Designing a small helical binder for ribonuclease VapC

The site on ribonuclease VapC from a Betaproteobacteria bacterium poses a problem of mixed chemistry. Greasy side chains and a proline loop lie beside a helix rich in alanine, with charged and polar groups around them. A binder has to cover the nonpolar surface while leaving the polar groups with partners or with water.

The target sequence is: MVIYADTNVLLSLFCPDSLSAAAAAWYENASEPVCISPWTVMEFRSNMGLRVRKGLLPRGKSMAVMRQFDSATIANFHLLAPAHEHFIRAGEWLAKPECALRSADALHLAIAFGHGCKQFVSFDLALGAAAKKLGLPVVGLKA

The starting design, a 92-residue minibinder, is: MKAAKALVKILKDFVKNDGSEFDLIRGVYRLIVKFAEENGIKSKKLILKAAERAFAKLAELLLEEDEEEFIEDQEDSFENILEDFKEAAEKQ

Modelled complex:
Amino acid sequence: MVIYADTNVLLSLFCPDSLSAAAAAWYENASEPVCISPWTVMEFRSNMGLRVRKGLLPRGKSMAVMRQFDSATIANFHLLAPAHEHFIRAGEWLAKPECALRSADALHLAIAFGHGCKQFVSFDLALGAAAKKLGLPVVGLKA
Amino acid sequence: MKAAKALVKILKDFVKNDGSEFDLIRGVYRLIVKFAEENGIKSKKLILKAAERAFAKLAELLLEEDEEEFIEDQEDSFENILEDFKEAAEKQ
Repeated sequence: MVIYADTNVLLSLFCPDSLSAAAAAWYENASEPVCISPWTVMEFRSNMGLRVRKGLLPRGKSMAVMRQFDSATIANFHLLAPAHEHFIRAGEWLAKPECALRSADALHLAIAFGHGCKQFVSFDLALGAAAKKLGLPVVGLKA
Repeated sequence: MKAAKALVKILKDFVKNDGSEFDLIRGVYRLIVKFAEENGIKSKKLILKAAERAFAKLAELLLEEDEEEFIEDQEDSFENILEDFKEAAEKQ
């Protein structure tokens, strides 16, 4: 089954935290290569920068984690290219007044399902609830 | 305890080899699953709770600039985590 992982799952796979157990359990049992996108890479790097600015992670450790993530992007993940159609589709969802998705999350979902992923995996419960209303198969990982 | 020493060894190898956090997280999880199997523990909830405690310790270590000083103390911490895990499983 082709699965797209939200950025928050990857952060827990590369930065030990309270959600790392659930992320590791999920990843170790995945039978197919996990998909991400260039959008994922941008969000990962943004989060690393934020952690350094907030004093939550030393700069040297952040740089090491980003190098490991870059290596894993080549060796362990499938990188899915965004297309114009994905931005249009995400925009259509976001234009609906009842849609509670953030723009970043809508774009992740559009890339994943536009490429034919069968599942989207995330820790974000609000994302899961909003995606369910759109009929998208999102799996929530619980701590 | 063999499992606690194995967890410390993974940490020492991580520091010595300038290792990958990705590999470290997966390796720690695998050791906890192995410990559960060796002790006949099948509860996924208890396995995850033990892993969560172990990863909280790892998060502390990754904030330290001199990780070597903290590794010496981690065998007892991991031993406590694994003993608590085993005790919780015995009550079920």

All structures here are computed, and every outcome is a prediction made from the modelled interface, not a measurement.

At the start, the binder's second helix lays F22 and I25 against the target's L13 and F14, and brings R26, Y29 and R30 up to the target's E28. Its third helix runs past the target's A21 and P16. Each round makes one or more swaps in the parent, meaning the best design so far. Swaps always name binder residues.

What is Y29A likely to do to binding? Likely diminish it greatly. In the parent, Y29 on the second helix lies against the target's A24, A25 and E28, and with alanine there the complex can no longer be modelled reliably. The target's alanines offer little more than methyl groups, so the binder probably has to supply the bulk that fills this space.

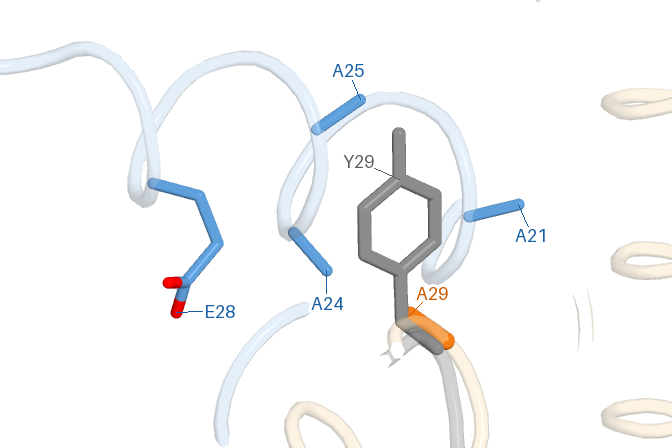
Y29A beside the target's A21, A24, A25 and E28, with the old side chain in gray, the new one in orange and target residues in blue. Throughout, dashed lines are the polar contacts of just the one model drawn; the text goes by what most predictions agree on, which may be fewer bonds.

Should we prioritize R30F when choosing which binders to make? No, predicted binding falls sharply. R30, one residue further along, forms a salt bridge with the target's E28. Phenylalanine cannot pair with a carboxylate, and the variant has no dependable placement on the target. This parent may lean on that charge pair.

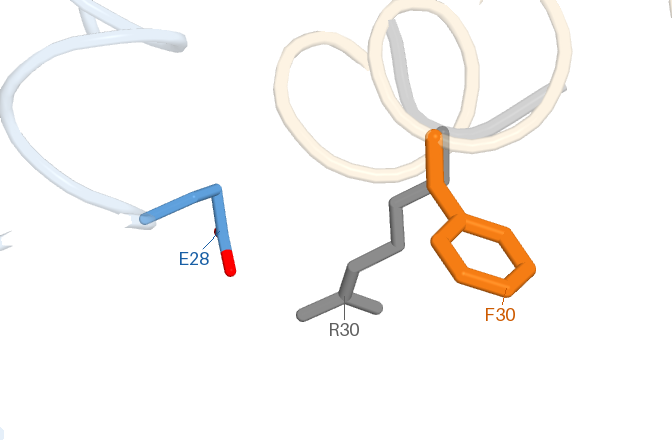
R30F and the target's E28.

Would dropping R30H from the panel mean missing a better binder? No, binding is expected to decline. Histidine, shorter than arginine and mostly uncharged, only grazes the target's E28, which plausibly explains the loss. The binder's R26 also stops nestling against E28, and a hydrogen bond to the target's Q68 passes from the binder's S20 to its E21 backbone.

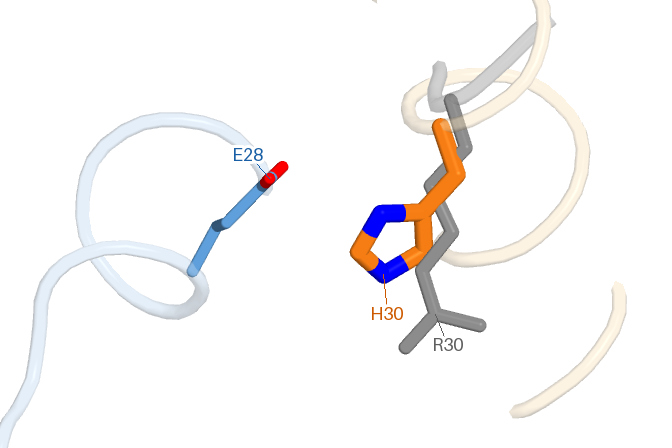
R30H with the target's E28.

Does R26K make this a better or a worse binder? Neither; predicted binding stays comparable, and the parent stands. R26, on the second helix, rests on the target's Y27 and E28 and forms a salt bridge with the latter. Lysine keeps the packing and the positive charge without the bridge. Elsewhere, the binder's E21 gains hydrogen bonds to the target's Q68, while its F22 leaves the target's N76. A long, positive side chain seems to be enough at 26.

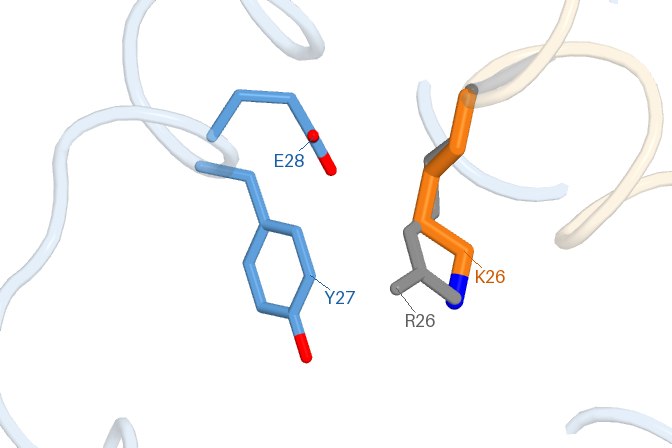
R26K next to the target's Y27 and E28.

What is Y29R likely to do to binding? Likely weaken it severely. No trustworthy complex emerges, although arginine is large and might in principle pair with the target's E28. Tyrosine also covers the target's A24 and A25, and a charged group that prefers water is probably a poor cover for alanines.

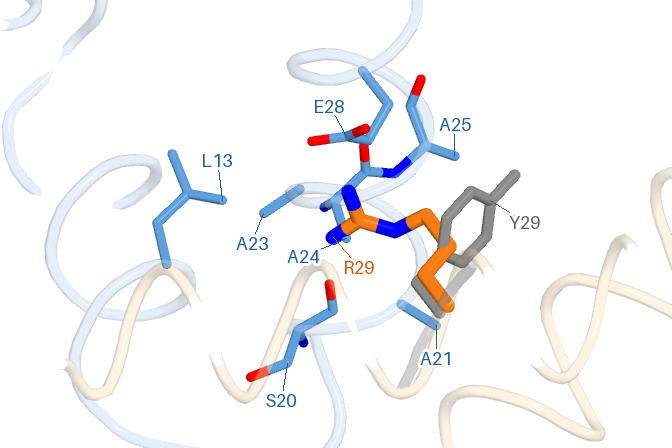
Y29R laid onto the parent's pose, with target residues including A24, A25 and E28.

Does E21K deserve priority? Not particularly; predicted binding is about unchanged, and the swap is not kept. E21, at the start of the second helix, leans on the target's V65. Lysine lies against the target's Q68 instead and hydrogen-bonds to it through the backbone. The binder's G19 and L62 gain backbone hydrogen bonds to the target's Q68 and K61 respectively, and its F22 reaches the target's F77, but its S20 loses the bond to Q68. The sign of the charge at 21 appears to matter little.

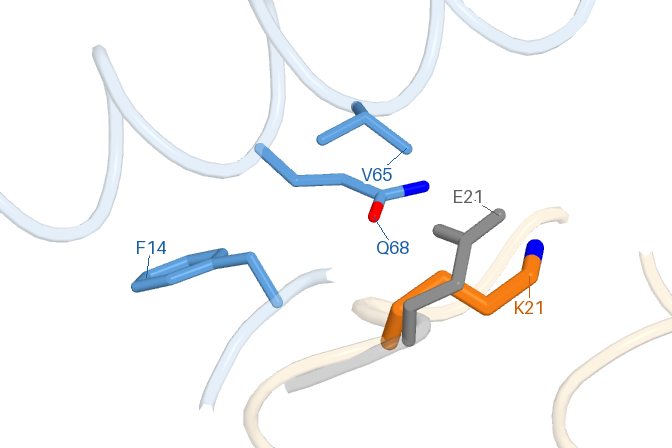
E21K among the target's F14, V65 and Q68.

If we drop the combination of I25L, R30Y and E52D, do we miss a better binder? No, predicted binding declines steeply, and the binder's position becomes uncertain. In the parent, I25 fits against the target's L13, F14 and P16, R30 pairs with its E28, and E52 on the third helix touches its A21. The swaps reshape the first, uncharge the second and shorten the third. Losing R30 has already hurt this parent, but the blame cannot be apportioned here.

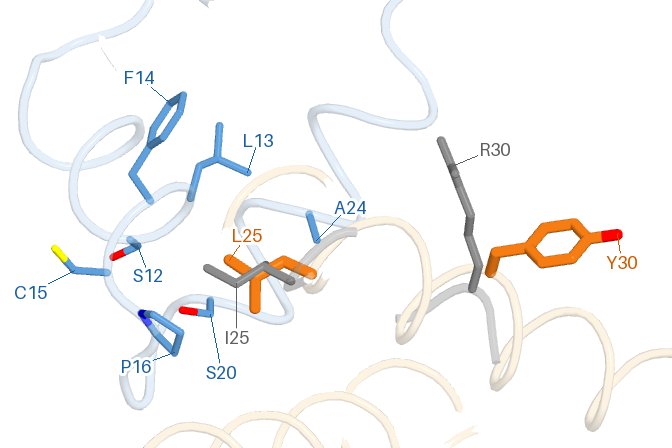
I25L and R30Y, with target residues including L13, F14 and P16.

Does R26E turn this into a better or a worse binder? A much worse one, by prediction, with no convincing docked arrangement. The swap puts a negative charge where arginine paired with the target's E28. Since lysine is tolerated here, repulsion between the carboxylates is a likely cause.

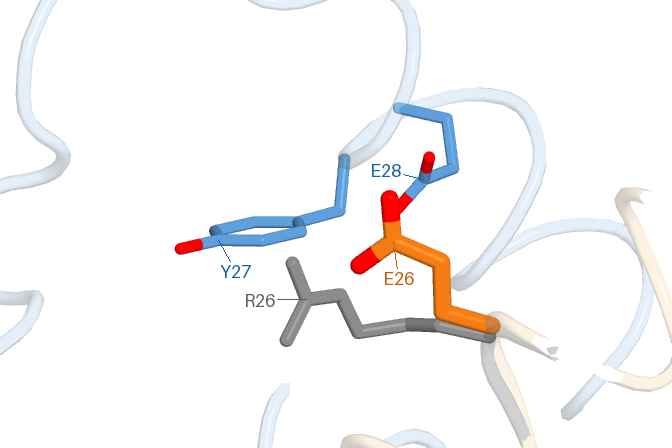
R26E laid onto the parent's pose, near the target's Y27 and E28.

What is Y29M likely to do to binding? Likely diminish it. Methionine still covers the target's A24 and A25 but misses E28, and the binder's R26 loses its packing on E28 too. A sizeable nonpolar chain fares less badly than alanine or arginine, yet tyrosine's broad ring seems to span this surface best.

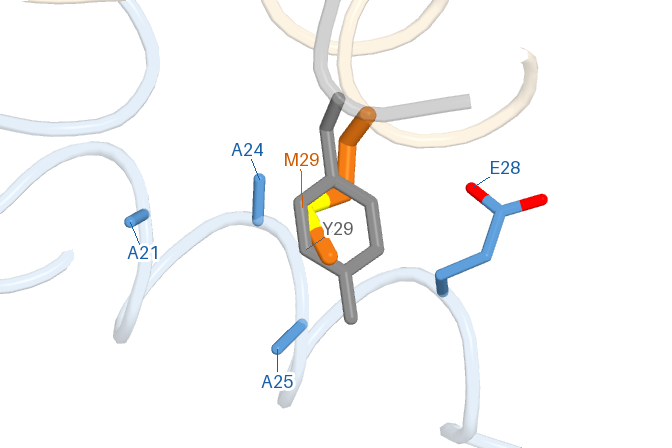
Y29M against the target's A21, A24, A25 and E28.

Should R26T move up the queue? No, computed binding falls. Threonine touches the target's E28 but gives up both the salt bridge and the contact with the target's Y27. The binder's F22 slips off the target's A72 and N76, and hydrogen bonding to the target's Q68 shifts from the binder's S20 to its E21. Set beside lysine and glutamate, this suggests that reach and positive charge both count at 26.

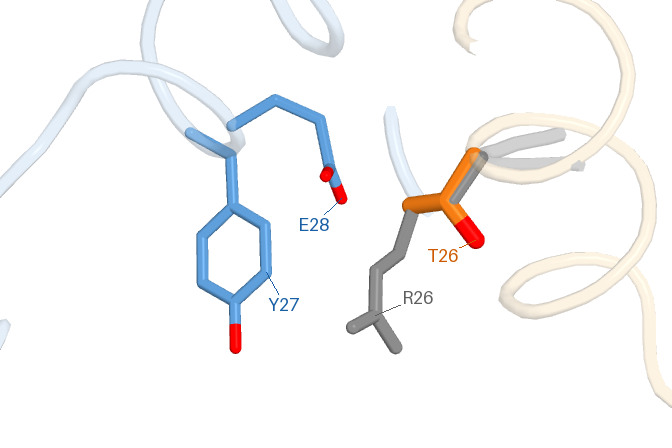
R26T beside the target's Y27 and E28.

Would leaving out L62M mean missing a better binder? Yes, it is predicted to bind better, and it becomes the parent. L62, on the third helix, only brushes the target's P16 and K61. Methionine settles against the target's P16 and L57, and the binder's backbone at 61 and 62 now hydrogen-bonds to the target's K61. The longer, unbranched side chain probably reaches nonpolar surface that leucine leaves open.

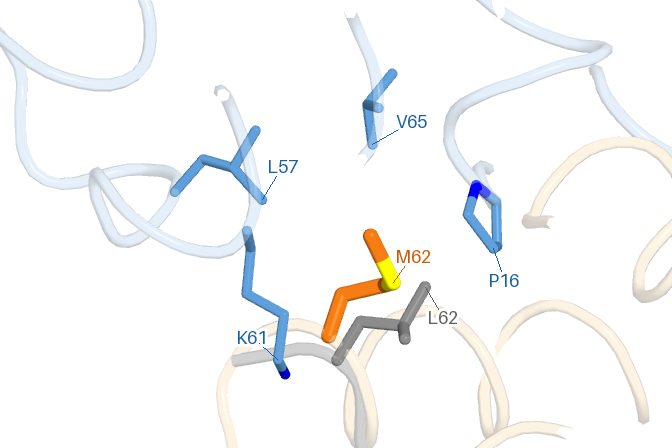
L62M with the target's P16, L57, K61 and V65.

Is the binder better or worse with E21T? Far better in the prediction, so the swap joins L62M in the parent. Where glutamate merely rested on the target's V65, threonine hydrogen-bonds to the backbone of the target's F14 and, through side chain and backbone, to the target's Q68. The binder's G19 backbone also bonds to Q68, while its S20 lets go. A short hydroxyl-bearing side chain seems to fit these polar groups as neither long, charged residue does.

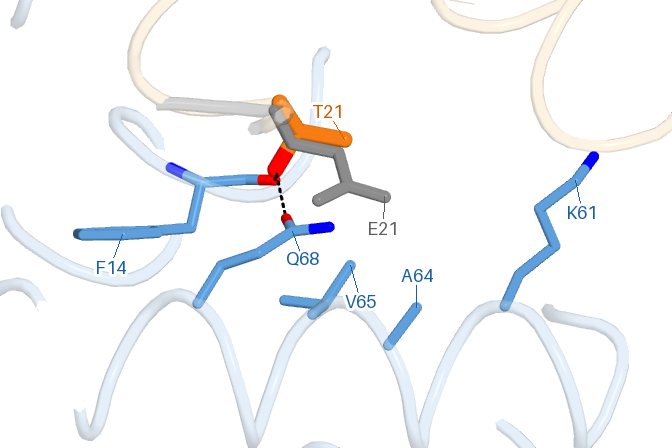
E21T among target residues including F14, V65 and Q68.

What is K2E likely to do to binding? Likely little or nothing, and the parent is unchanged. Position 2 is on the first helix, where neither lysine nor glutamate makes lasting contact with the target, so the charge reversal probably goes unnoticed.

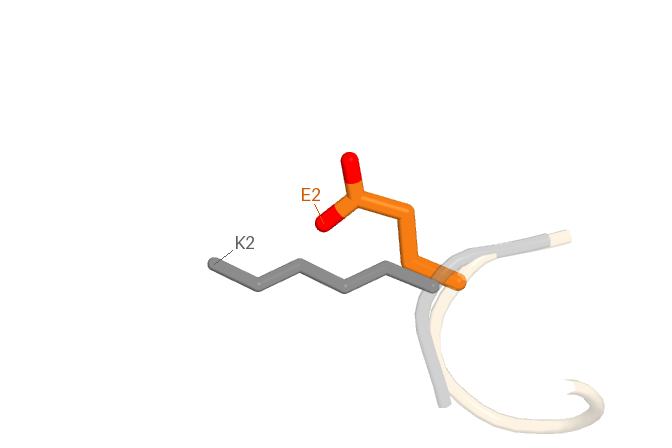
K2E, with no target residue close enough to be drawn.

Should we prioritize a design carrying A51F, L58V and E67F? No, predicted binding falls a long way. On the third helix, A51 scarcely meets the target's A21, whereas phenylalanine presses on its A24. Valine at 58 loses leucine's contact with the target's P16, and phenylalanine at 67, on the fourth helix, loses the salt bridge to the target's K61. The binder's T21 now packs against the target's F14 and P16 but forfeits its bond to the F14 backbone. The binder's I25 also leaves F14, and its G19 releases the target's Q68. The ring at 51 may wedge the binder out of position, though no swap is tested alone.

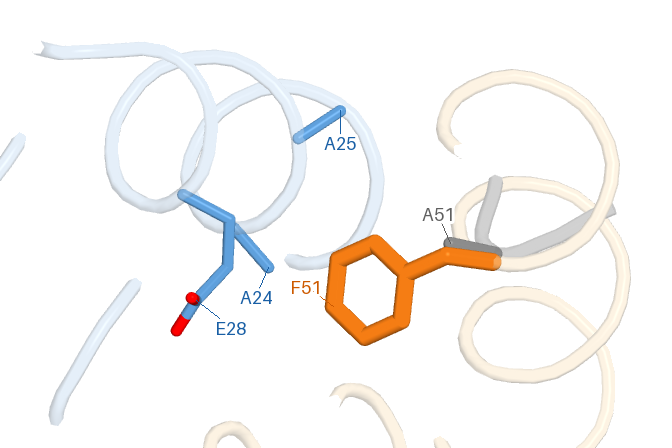
A51F, with the parent laid onto the new pose, near the target's A24, A25 and E28.

Would dropping the set F55M, A56K and E64A cost us a better binder? Yes, predicted binding improves, and all three enter the parent. Methionine at 55, on the third helix, covers the target's S20 and A21 just as phenylalanine did. Neither residue at 56 holds a contact with the target, and alanine at 64, in the following loop, removes a glancing touch on the target's K61. The binder's M62 even loses its backbone bond to K61. These contacts do not explain the gain, and no single swap can claim it.

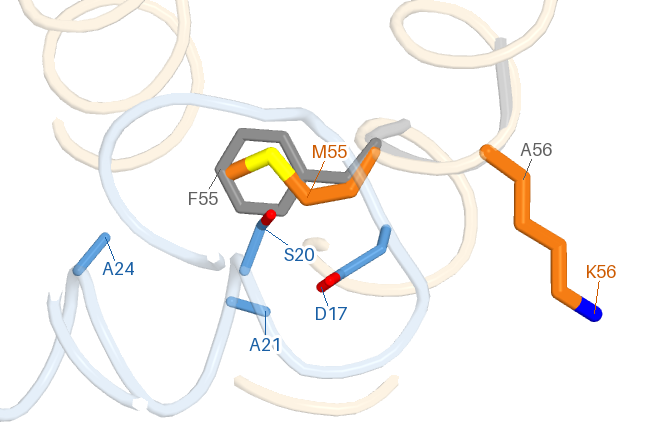
F55M and A56K near the target's D17, S20, A21 and A24.

Does D18E make a better or a worse binder? Neither; it is modelled as comparable and is not carried forward. D18, in the loop before the second helix, just skims the target's R67, and glutamate makes no steady contact. Opposite charges in the same neighbourhood need not form a salt bridge.

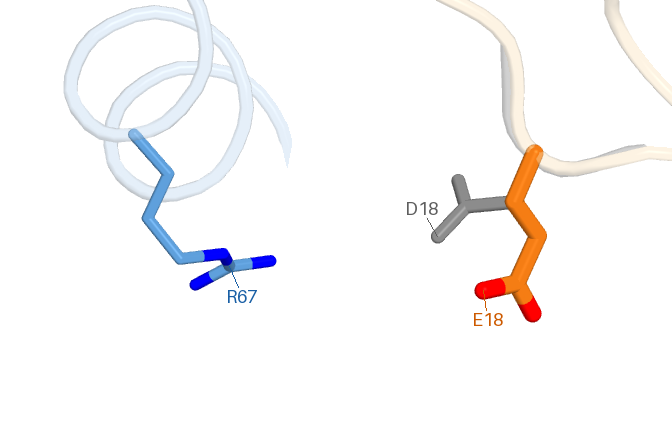
D18E and the target's R67.

What is R30F likely to do to binding in the present parent? Likely very little, and arginine stays. The packing and salt bridge with the target's E28 disappear, as does the contact between the binder's F22 and the target's N76. The same swap was very costly in the starting design. Perhaps the swaps adopted since then hold the binder well enough to make this charge pair dispensable.

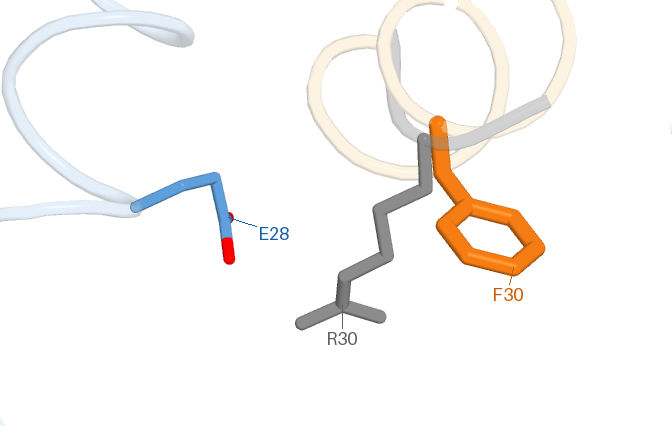
R30F in the current parent, with the target's E28.

Should L58F be a priority? No, binding is predicted to fall, and leucine stays. Both side chains reach from the third helix to the target's P16, so the contacts give no clear reason. The larger, rigid ring may simply fit less comfortably.

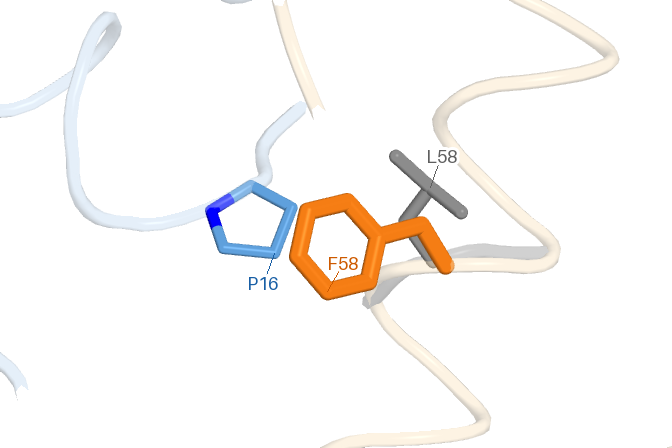
L58F against the target's P16.

The best design carries E21T, F55M, A56K, L62M and E64A. It is predicted to bind far better than the start, and its interface is modelled with confidence. Its sequence is: MKAAKALVKILKDFVKNDGSTFDLIRGVYRLIVKFAEENGIKSKKLILKAAERAMKKLAELMLAEDEEEFIEDQEDSFENILEDFKEAAEKQ

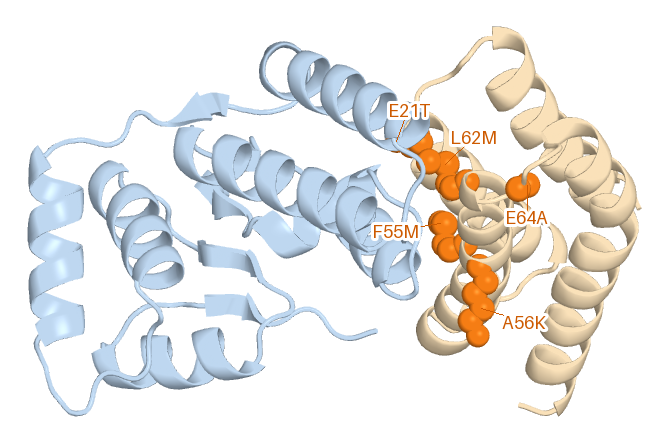
The whole final complex, with the target in pale blue, the binder in pale orange and side chains that differ from the start as orange spheres.

The predictions favor a binder that covers the target's L13, F14 and P16 with nonpolar side chains. F22 and I25 do this throughout the successive parents, though neither is tested alone. Around P16, methionine is preferred to leucine at 62, and leucine to phenylalanine at 58. Threonine is favored at 21, where it bonds to the target's F14 backbone. In the final model, the binder's S20 again bonds to the target's Q68, and its E67 still pairs with the target's K61.

Along the target's alanine-rich helix, the predictions favor tyrosine at 29 and a long, positive side chain at 26, facing the target's Y27 and E28. Arginine at 30 matters in the starting design but much less in the improved one. They argue against an acidic or short residue at 26, against a tiny or positively charged one at 29 and, more tentatively, against combining bulk at 51 with the loss of contacts at 58 and 67.